This site on a Pseudomonas YafO family toxin, part of a type II toxin-antitoxin system, poses a mixed chemical problem. Acidic side chains line a helix right beside aromatic and aliphatic ones, and a largely hydrophobic tail follows. A binder has to cover the greasy surface while leaving the carboxylates with water or polar partners.

Target sequence: MTKPSIDRSPVFDAAWTRSDQRLRSFLDSLVDAFATYVQQGDHDHFGRDEPLEWPSSARAAALKHIHIIPVDPDLNPRFFKSWKLKQPFRRTSDRMLIYVKDDRGNYCLLAYLHDDAHTLLNKASLVGQLADLAEEWFWQNESFPMS

Starting nanobody (VHH): QVQLQESGGGLVAAGGSLRLSCAASGNTFNINVMGWYRQAPGKERELVASIPSSGFTNYADSVKGRFTISRDNAKNTVYLAMASLKPEDTAVYYCAARPRITEDTRRRGRPPGEYWGQGTQVTVSS

Modelled complex:
């Protein structure tokens, strides 16, 4: 009944639009997996989930990044088994979702970072733009980031 | 405080064009999102278009392809280019701005309020 809303930013949607059908299906499944994760507190395809602490605009908007299993688990069952044996905070990769949660319990997926996430997240201008996307979403929904 | 001053409204024939401007003055260094709302008589105010300082635009479905929002960050001014105007676009158009969320304002709780202009009338005749 009280399933939280999972919105997508224009940047996320642009990545979806640029993608072929296989990647679009993957991104759709990722949104479904994220819905499960936030309702149940875990999902086998996700790992470490932490705030972005820099730059200050990212911290102020409460941006979070969550690591994603970096392979297709159906095609890599041994990797997936090893991944699942780790505690979630030890499951790390260079494939991530960047997201926010507002004070109404709803979520926005800001961006999907395919395989260069740590390099991209070191760019203050890029992360600042993600913070601006979050602030636009908060304004449109008349909401505020979770404290 | 921030003051917002709209200009460029008026009467125009259907199919015509107008360009609205909104200049922000005062303590503007922390303004992030700027945009336009409109309100026709007897209707609720609705978002028309918005643009943060990063430039990612958002539009109401009813104006996509006809209206363009743009922004000059150096002048703290937002513009709304309106083309292919229809009588249903008739409304008072309000400029709005929201300050950037900071760690300090987040810790204190609710966001700072929005700033609003006094509005400019746009009338589209048939």
């Amino acid at each position: 009944m009280t399933k939280p809303s999972i919105d997508r930013s224009p940047v996320f949607d642009a990545a979806w639009t640029r993608s072929d059908q296989r990647l679009r299906s993957f991104l759709d499944s990722l949104v479904d997996a994220f819905a499960t994760y936030v309702q149940q507190g875990d999902h086998d395809h996700f790992g470490r989930d932490e705030p972005l602490e820099w730059p200050s605009s990212a911290r102020a908007a409460a941006l979070k990044h969550i690591h994603i299993i970096p392979v297709d688990p159906d095609l890599n069952p041994r990797f997936f088994k090893s991944w699942k044996l780790k505690q979630p905070f030890r499951r790390t990769s260079d494939r991530m979702l960047i997201y926010v949660k507002d004070d109404r319990g709803n979520y926005c997926l800001l961006a999907y970072l395919h395989d260069d996430a740590h390099t991209l997240l070191n760019k203050a201008s890029l992360v600042g733009q993600l913070a601006d996307l979050a602030e636009e979403w908060f304004w449109q929904n008349e909401s505020f980031p979770m404290s | 405080q921030v003051q917002l001053q709209e200009s460029g409204g008026g009467l125009v024939a259907a199919g015509g064009s107008l360009r609205l401007s909104c200049a922000a003055s005062g303590n503007t260094f922390n303004i992030n999102v700027m945009g336009w709302y409109r309100q026709a008589p007897g209707k609720e105010r609705e978002l028309v278009a918005s643009i943060p300082s990063s430039g990612f635009t958002n539009y109401a479905d009813s104006v996509k392809g006809r209206f363009t929002i743009s922004r000059d960050n150096a002048k703290n001014t937002v513009y709304l280019a309106m083309a292919s105007l229809k009588p249903e676009d008739t409304a008072v158009y309000y400029c709005a701005a929201r300050p950037r969320i900071t760690e300090d304002t987040r810790r204190r709780g609710r966001p700072p309020g929005e700033y609003w202009g006094q509005g400019t009338q746009v009338t589209v005749s048939s």

Numbering runs sequentially along each chain and follows no antibody scheme. All structures and binding effects here are model predictions, so experiments might show something different. Each candidate makes replacements in the baseline, the best design so far.

What does A96I+E103W, a pair of replacements in CDR3, do to the starting design?

Result: The predicted effect is strongly negative, and the baseline stays. Binder A96 originally rests against target W139, while binder E103 lies against target R59 and A60 and forms a salt bridge with R59. The candidate cannot be placed reliably on the target. Crowding by isoleucine and loss of the charge pair are both plausible causes, but they cannot be separated.

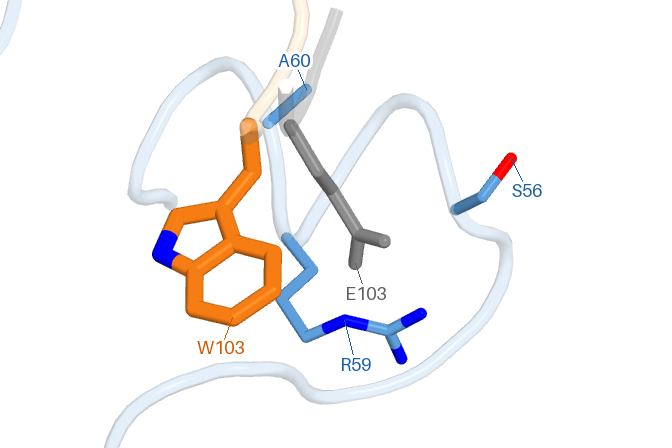
E103W, overlaid on the earlier pose near target S56, R59 and A60, with the old side chain gray, the new one orange and target residues blue. Throughout, dashed lines are the polar contacts of just the one model drawn; the text goes by what most predictions agree on, which may be fewer bonds.

How does S53R in CDR2 fare?

Result: It is a better predicted binder and becomes the baseline. Serine and arginine both only graze target D132, though a positive charge may suit this acidic helix. Elsewhere, binder V33, L47 and F56 gain contact with target E135, Q140 and Q129 respectively, while binder R106 loses packing against target F144 and S147.

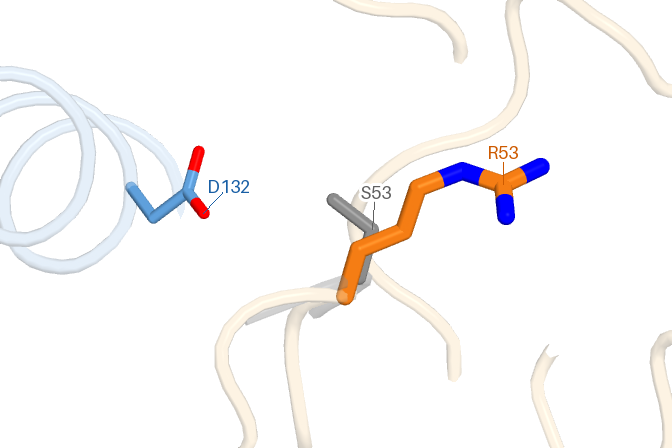
S53R beside target D132.

What follows from T57I, also in CDR2?

Result: This candidate comes out behind in the prediction and is dropped. Threonine lightly brushes target P10 and E136, whereas isoleucine finds no lasting partner. Binder N32 loses its hydrogen bond to target D132, and binder V33 parts from target E135 and E136, so the cost may be indirect.

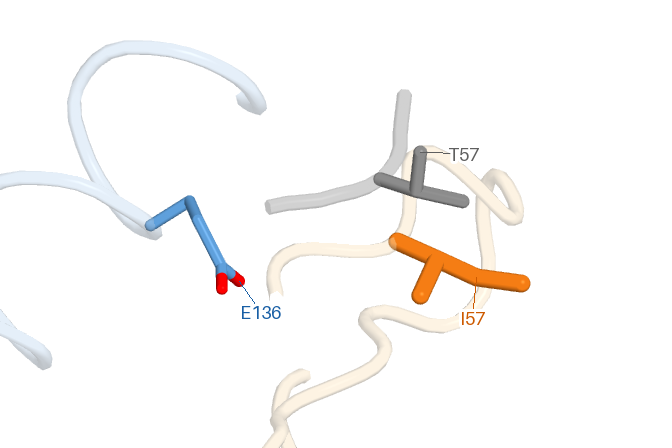
T57I near target E136.

How does P111I in CDR3 compare with the baseline?

Result: It is expected to be a weaker binder, so proline stays. Either residue lies against target F144. Binder R106 gains hydrogen bonds, but binder V33 and L47 lose contact with target E135 and Q140. Proline's ring may hold a loop shape that isoleucine cannot.

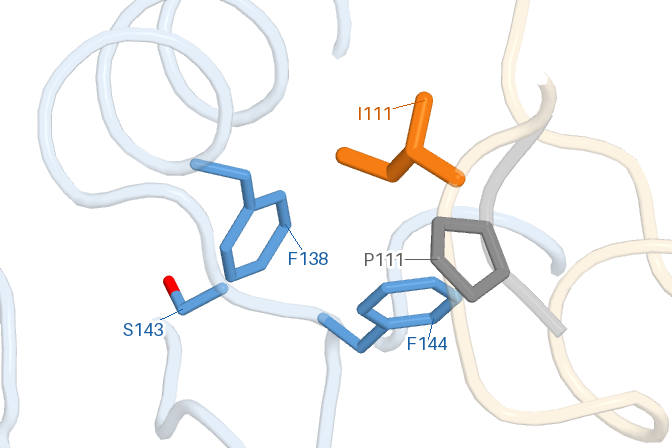
P111I with target F138, S143 and F144.

What happens with G35S+P52I, in CDR1 and CDR2?

Result: The predicted effect is positive, and both replacements are carried forward. Binder P52 meets only target D132, while isoleucine also reaches L133 and E136. Position 35 stays at the fringe of target W139, and binder N32 now hydrogen-bonds to the backbone of target D132. This candidate alone cannot show which replacement is responsible.

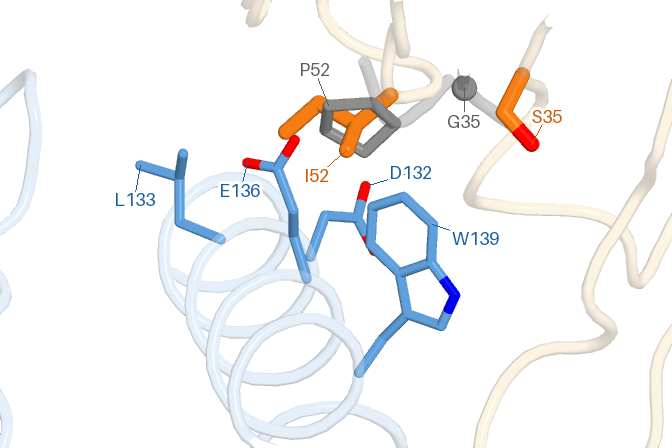
G35S+P52I with target D132, L133, E136 and W139.

What does the charge reversal R106E do in CDR3?

Result: It gives a far poorer predicted binder and is discarded. Arginine donates a hydrogen bond to the backbone of target R59 and lies along A60, A62 and F144. With glutamate, no dependable binding arrangement emerges. Being shorter and unable to donate that bond, it probably cannot fill the same role.

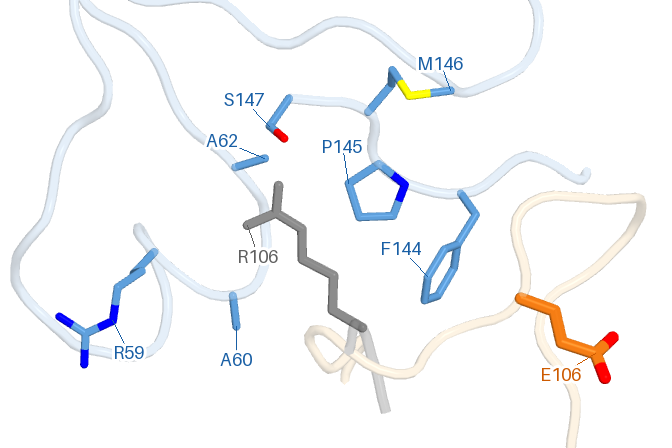
R106E, overlaid on the earlier pose, among target R59, A60, A62 and F144 to S147.

What if I52P restores the CDR2 proline while binder S35 remains?

Result: Predicted binding is essentially unchanged, and the baseline keeps I52. Proline touches target E136 but gives up isoleucine's contacts with D132 and L133, while binder S54 gains a hydrogen bond to target E136. Since undoing P52I changes so little, G35S probably supplied the earlier gain, although its contacts do not explain how.

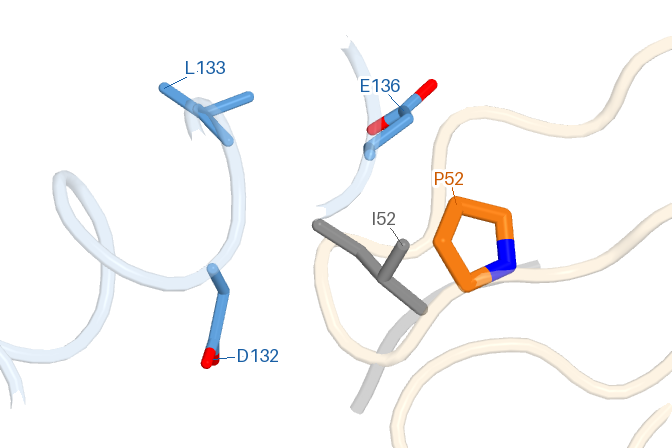
I52P beside target D132, L133 and E136.

How does E114Y, late in CDR3, affect the design?

Result: It falls far behind in the prediction and is not kept. Glutamate accepts a hydrogen bond from target W139, and the tyrosine candidate has no trustworthy placement. A carboxylate may suit the indole NH better than a bulky, neutral ring does.

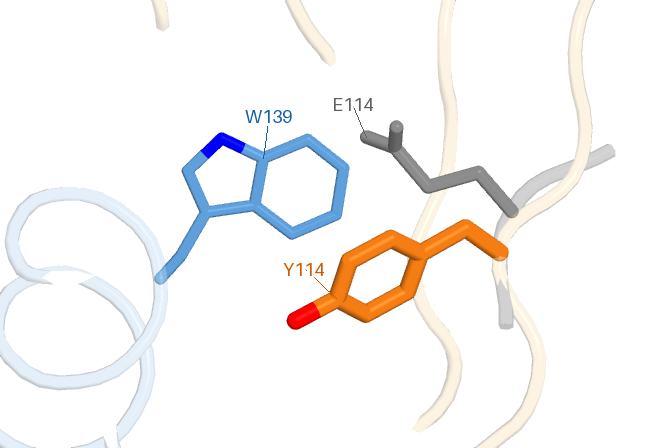
E114Y next to target W139.

What comes of R110H+P112S in CDR3?

Result: The pair is expected to make a much weaker binder, leaving the baseline unchanged. Both positions only skim target F144, before and after. Other contacts shift: binder S50 takes over from N58 in bonding to target E136, and binder I101 and R106 lose packing against target A60 and A62 respectively. A changed loop shape could be the cause, but neither replacement can be singled out.

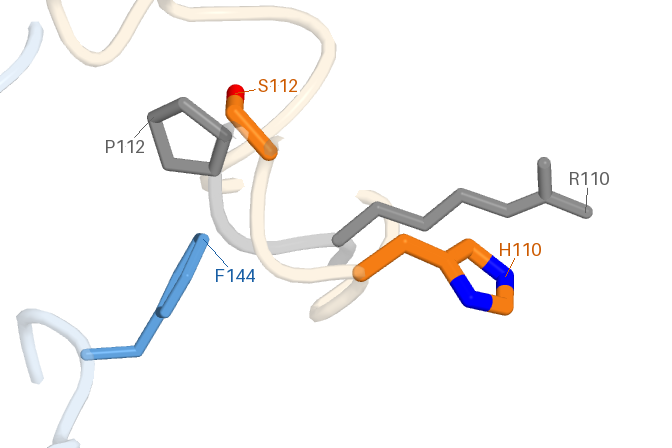
R110H+P112S near target F144.

What is the effect of R100G, which removes a CDR3 side chain?

Result: This candidate comes out ahead in the prediction and is the new baseline. Binder R100 forms a salt bridge with target D132, while glycine scarcely reaches target E135. Binder R53 now settles against D132 and takes up the salt bridge. The two arginines may have been competing for one carboxylate, or glycine may let the loop relax.

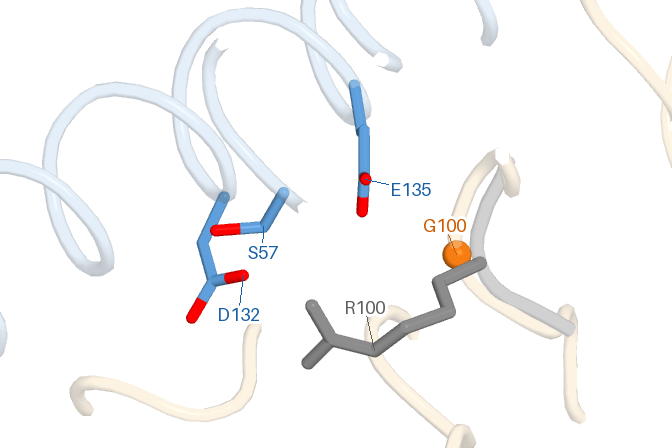
R100G with target S57, D132 and E135.

How does F56M in CDR2 turn out?

Result: The predicted effect is large and negative, so F56 stays. Its ring covers target P10, V11 and L133, whereas methionine misses V11. Binder N32 and N58 also lose hydrogen bonds to the target's acidic helix. A flat, rigid ring seems to fit this hydrophobic patch better than a flexible chain.

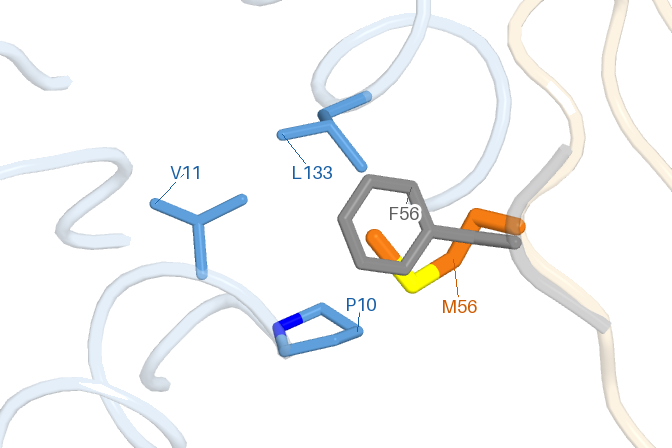
F56M against target P10, V11 and L133.

What happens when R106L puts a hydrophobic residue into CDR3?

Result: A much weaker binder is expected, and arginine is retained. Leucine touches target A60 and F144 but lacks arginine's contact with A62 and its hydrogen bonds to the backbones of R59 and M146. Together with R106E, this suggests that the position needs both reach and hydrogen-bond donors.

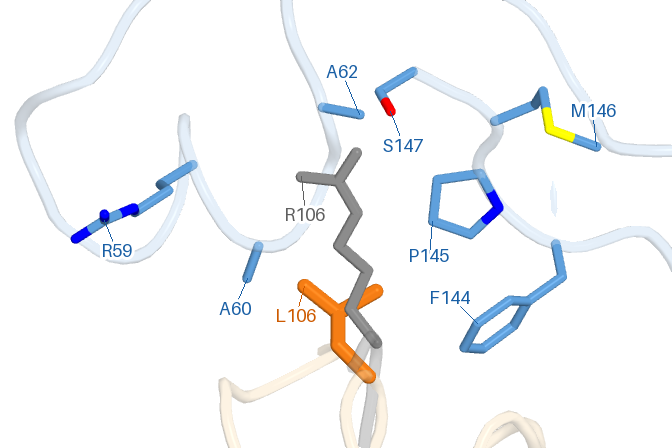
R106L among target R59, A60, A62 and F144 to S147.

Where does P111V in CDR3 leave the design?

Result: It is a far poorer predicted binder and is set aside. Proline sits against target F144, but the valine candidate yields no reliable complex. Valine and isoleucine are both hydrophobic and both fall short here, which points to a need for proline's ring shape or backbone restraint.

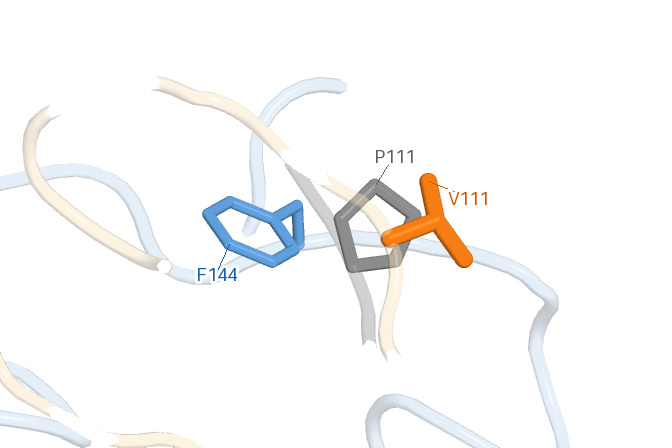
P111V beside target F144.

What does shortening a CDR2 side chain with I52V do?

Result: The candidate comes out far behind in the prediction, so I52 remains. Valine still meets target D132 and E136 but misses L133, and binder F56, N58 and R106 lose contacts too. Proline also misses L133 and is tolerated, albeit in an earlier baseline, so that loss alone does not explain the drop.

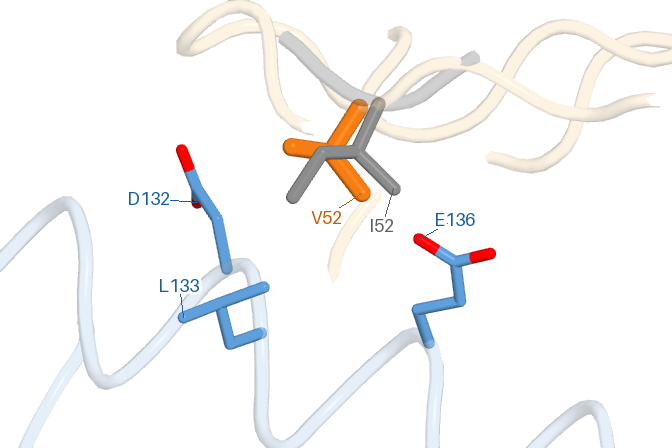
I52V with target D132, L133 and E136.

How does N58Q, which lengthens a CDR2 amide, compare?

Result: Its predicted effect is strongly negative, and it is not adopted. Asparagine hydrogen-bonds to target E136, while glutamine bonds to Q140 instead. Binder V33 also loses contact with target E136 and W139. The extra methylene may redirect the amide and disturb the neighbouring fit.

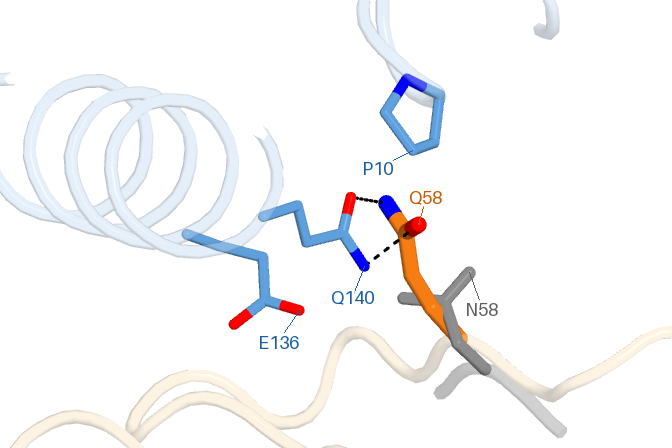
N58Q near target P10, E136 and Q140.

What happens when G109L adds a side chain to CDR3?

Result: A far poorer predicted binder emerges, so glycine stays. It makes only glancing contact with target F144, and the leucine candidate settles into no convincing position on the target. With so little direct contact to lose, the likelier explanation is that the loop needs glycine's flexibility or has no room for leucine.

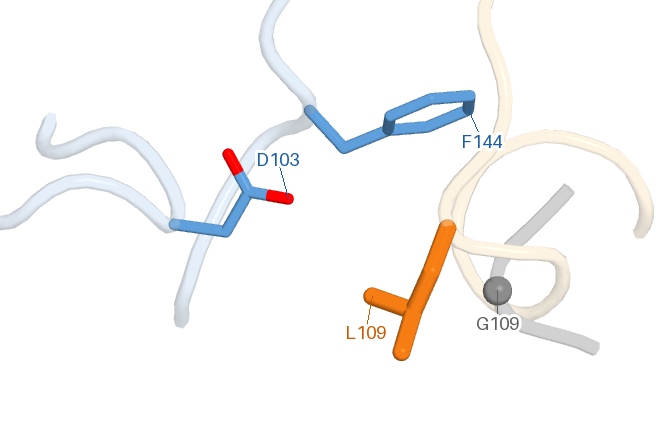
G109L with target D103 and F144.

What follows from N32H in CDR1?

Result: This is expected to be a much weaker binder, and the baseline holds. Asparagine nestles against target D132, hydrogen-bonding to its backbone and to E135. The histidine candidate cannot be positioned with confidence, perhaps because the larger ring cannot reproduce the amide's geometry.

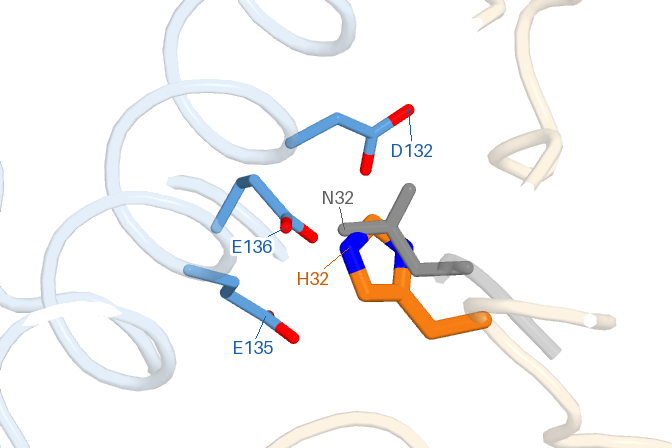
N32H beside target D132, E135 and E136.

What does V33I+S50H, in CDR1 and CDR2, do?

Result: It makes a better predicted binder, and both replacements are kept. Isoleucine retains valine's contact with target W139 but not with E136. Histidine lies against W139, as serine does, and adds a hydrogen bond to target E136, while binder N58 loses its own. An imidazole plausibly suits a spot between an aromatic ring and an acid, but neither replacement is tested alone.

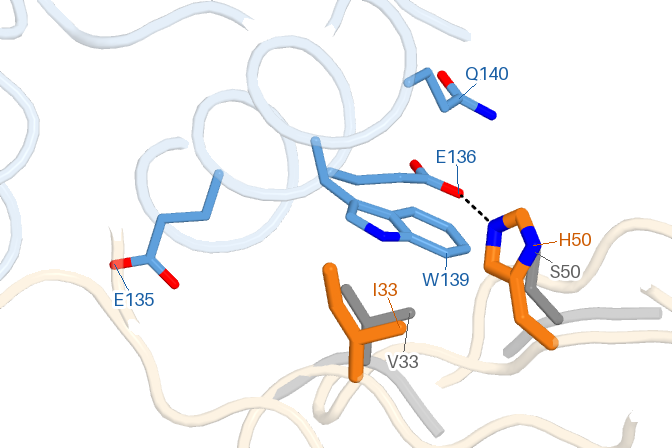
V33I+S50H with target E135, E136, W139 and Q140.

The best design overall carries V33I+G35S+S50H+P52I+S53R+R100G. It comes out far ahead of the starting nanobody in the prediction, and its interface is modelled with confidence.

Final nanobody: QVQLQESGGGLVAAGGSLRLSCAASGNTFNINIMSWYRQAPGKERELVAHIIRSGFTNYADSVKGRFTISRDNAKNTVYLAMASLKPEDTAVYYCAARPGITEDTRRRGRPPGEYWGQGTQVTVSS

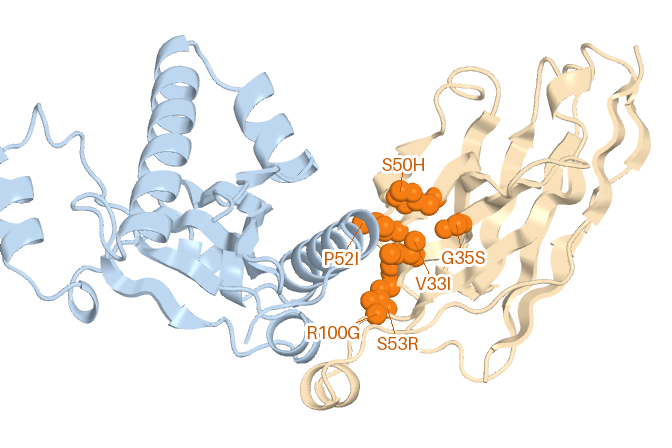
The whole final complex, with the target pale blue, the binder pale orange and side chains that differ from the start shown as orange spheres.

Along the target's acidic helix, the predictions favor well-placed hydrogen-bond donors: binder N32 for target D132 and E135, binder H50 for target E136, and binder R53 as the salt-bridge partner of D132, with glycine preferred to a second arginine at position 100. For the nonpolar patches, they favor closely fitting hydrophobic surfaces. The ring of binder F56 covers target P10, V11 and L133, with binder I52 also reaching L133, while binder I33, L47, H50 and R98 gather around target W139. Serine is probably preferable to glycine at nearby binder position 35.

In CDR3, binder I101, which is never varied, spans target F138, F144 and P145, and binder E103 pairs its negative charge with target R59. The predictions favor a long arginine at 106 to reach the backbones of target R59 and M146, and proline at 111 against target F144. They weigh against added bulk at binder positions 32, 57, 58, 109 and 114, against valine at 52 or methionine at 56, and against altering the stretch from G109 to P112, where even residues that hardly meet the target appear to matter.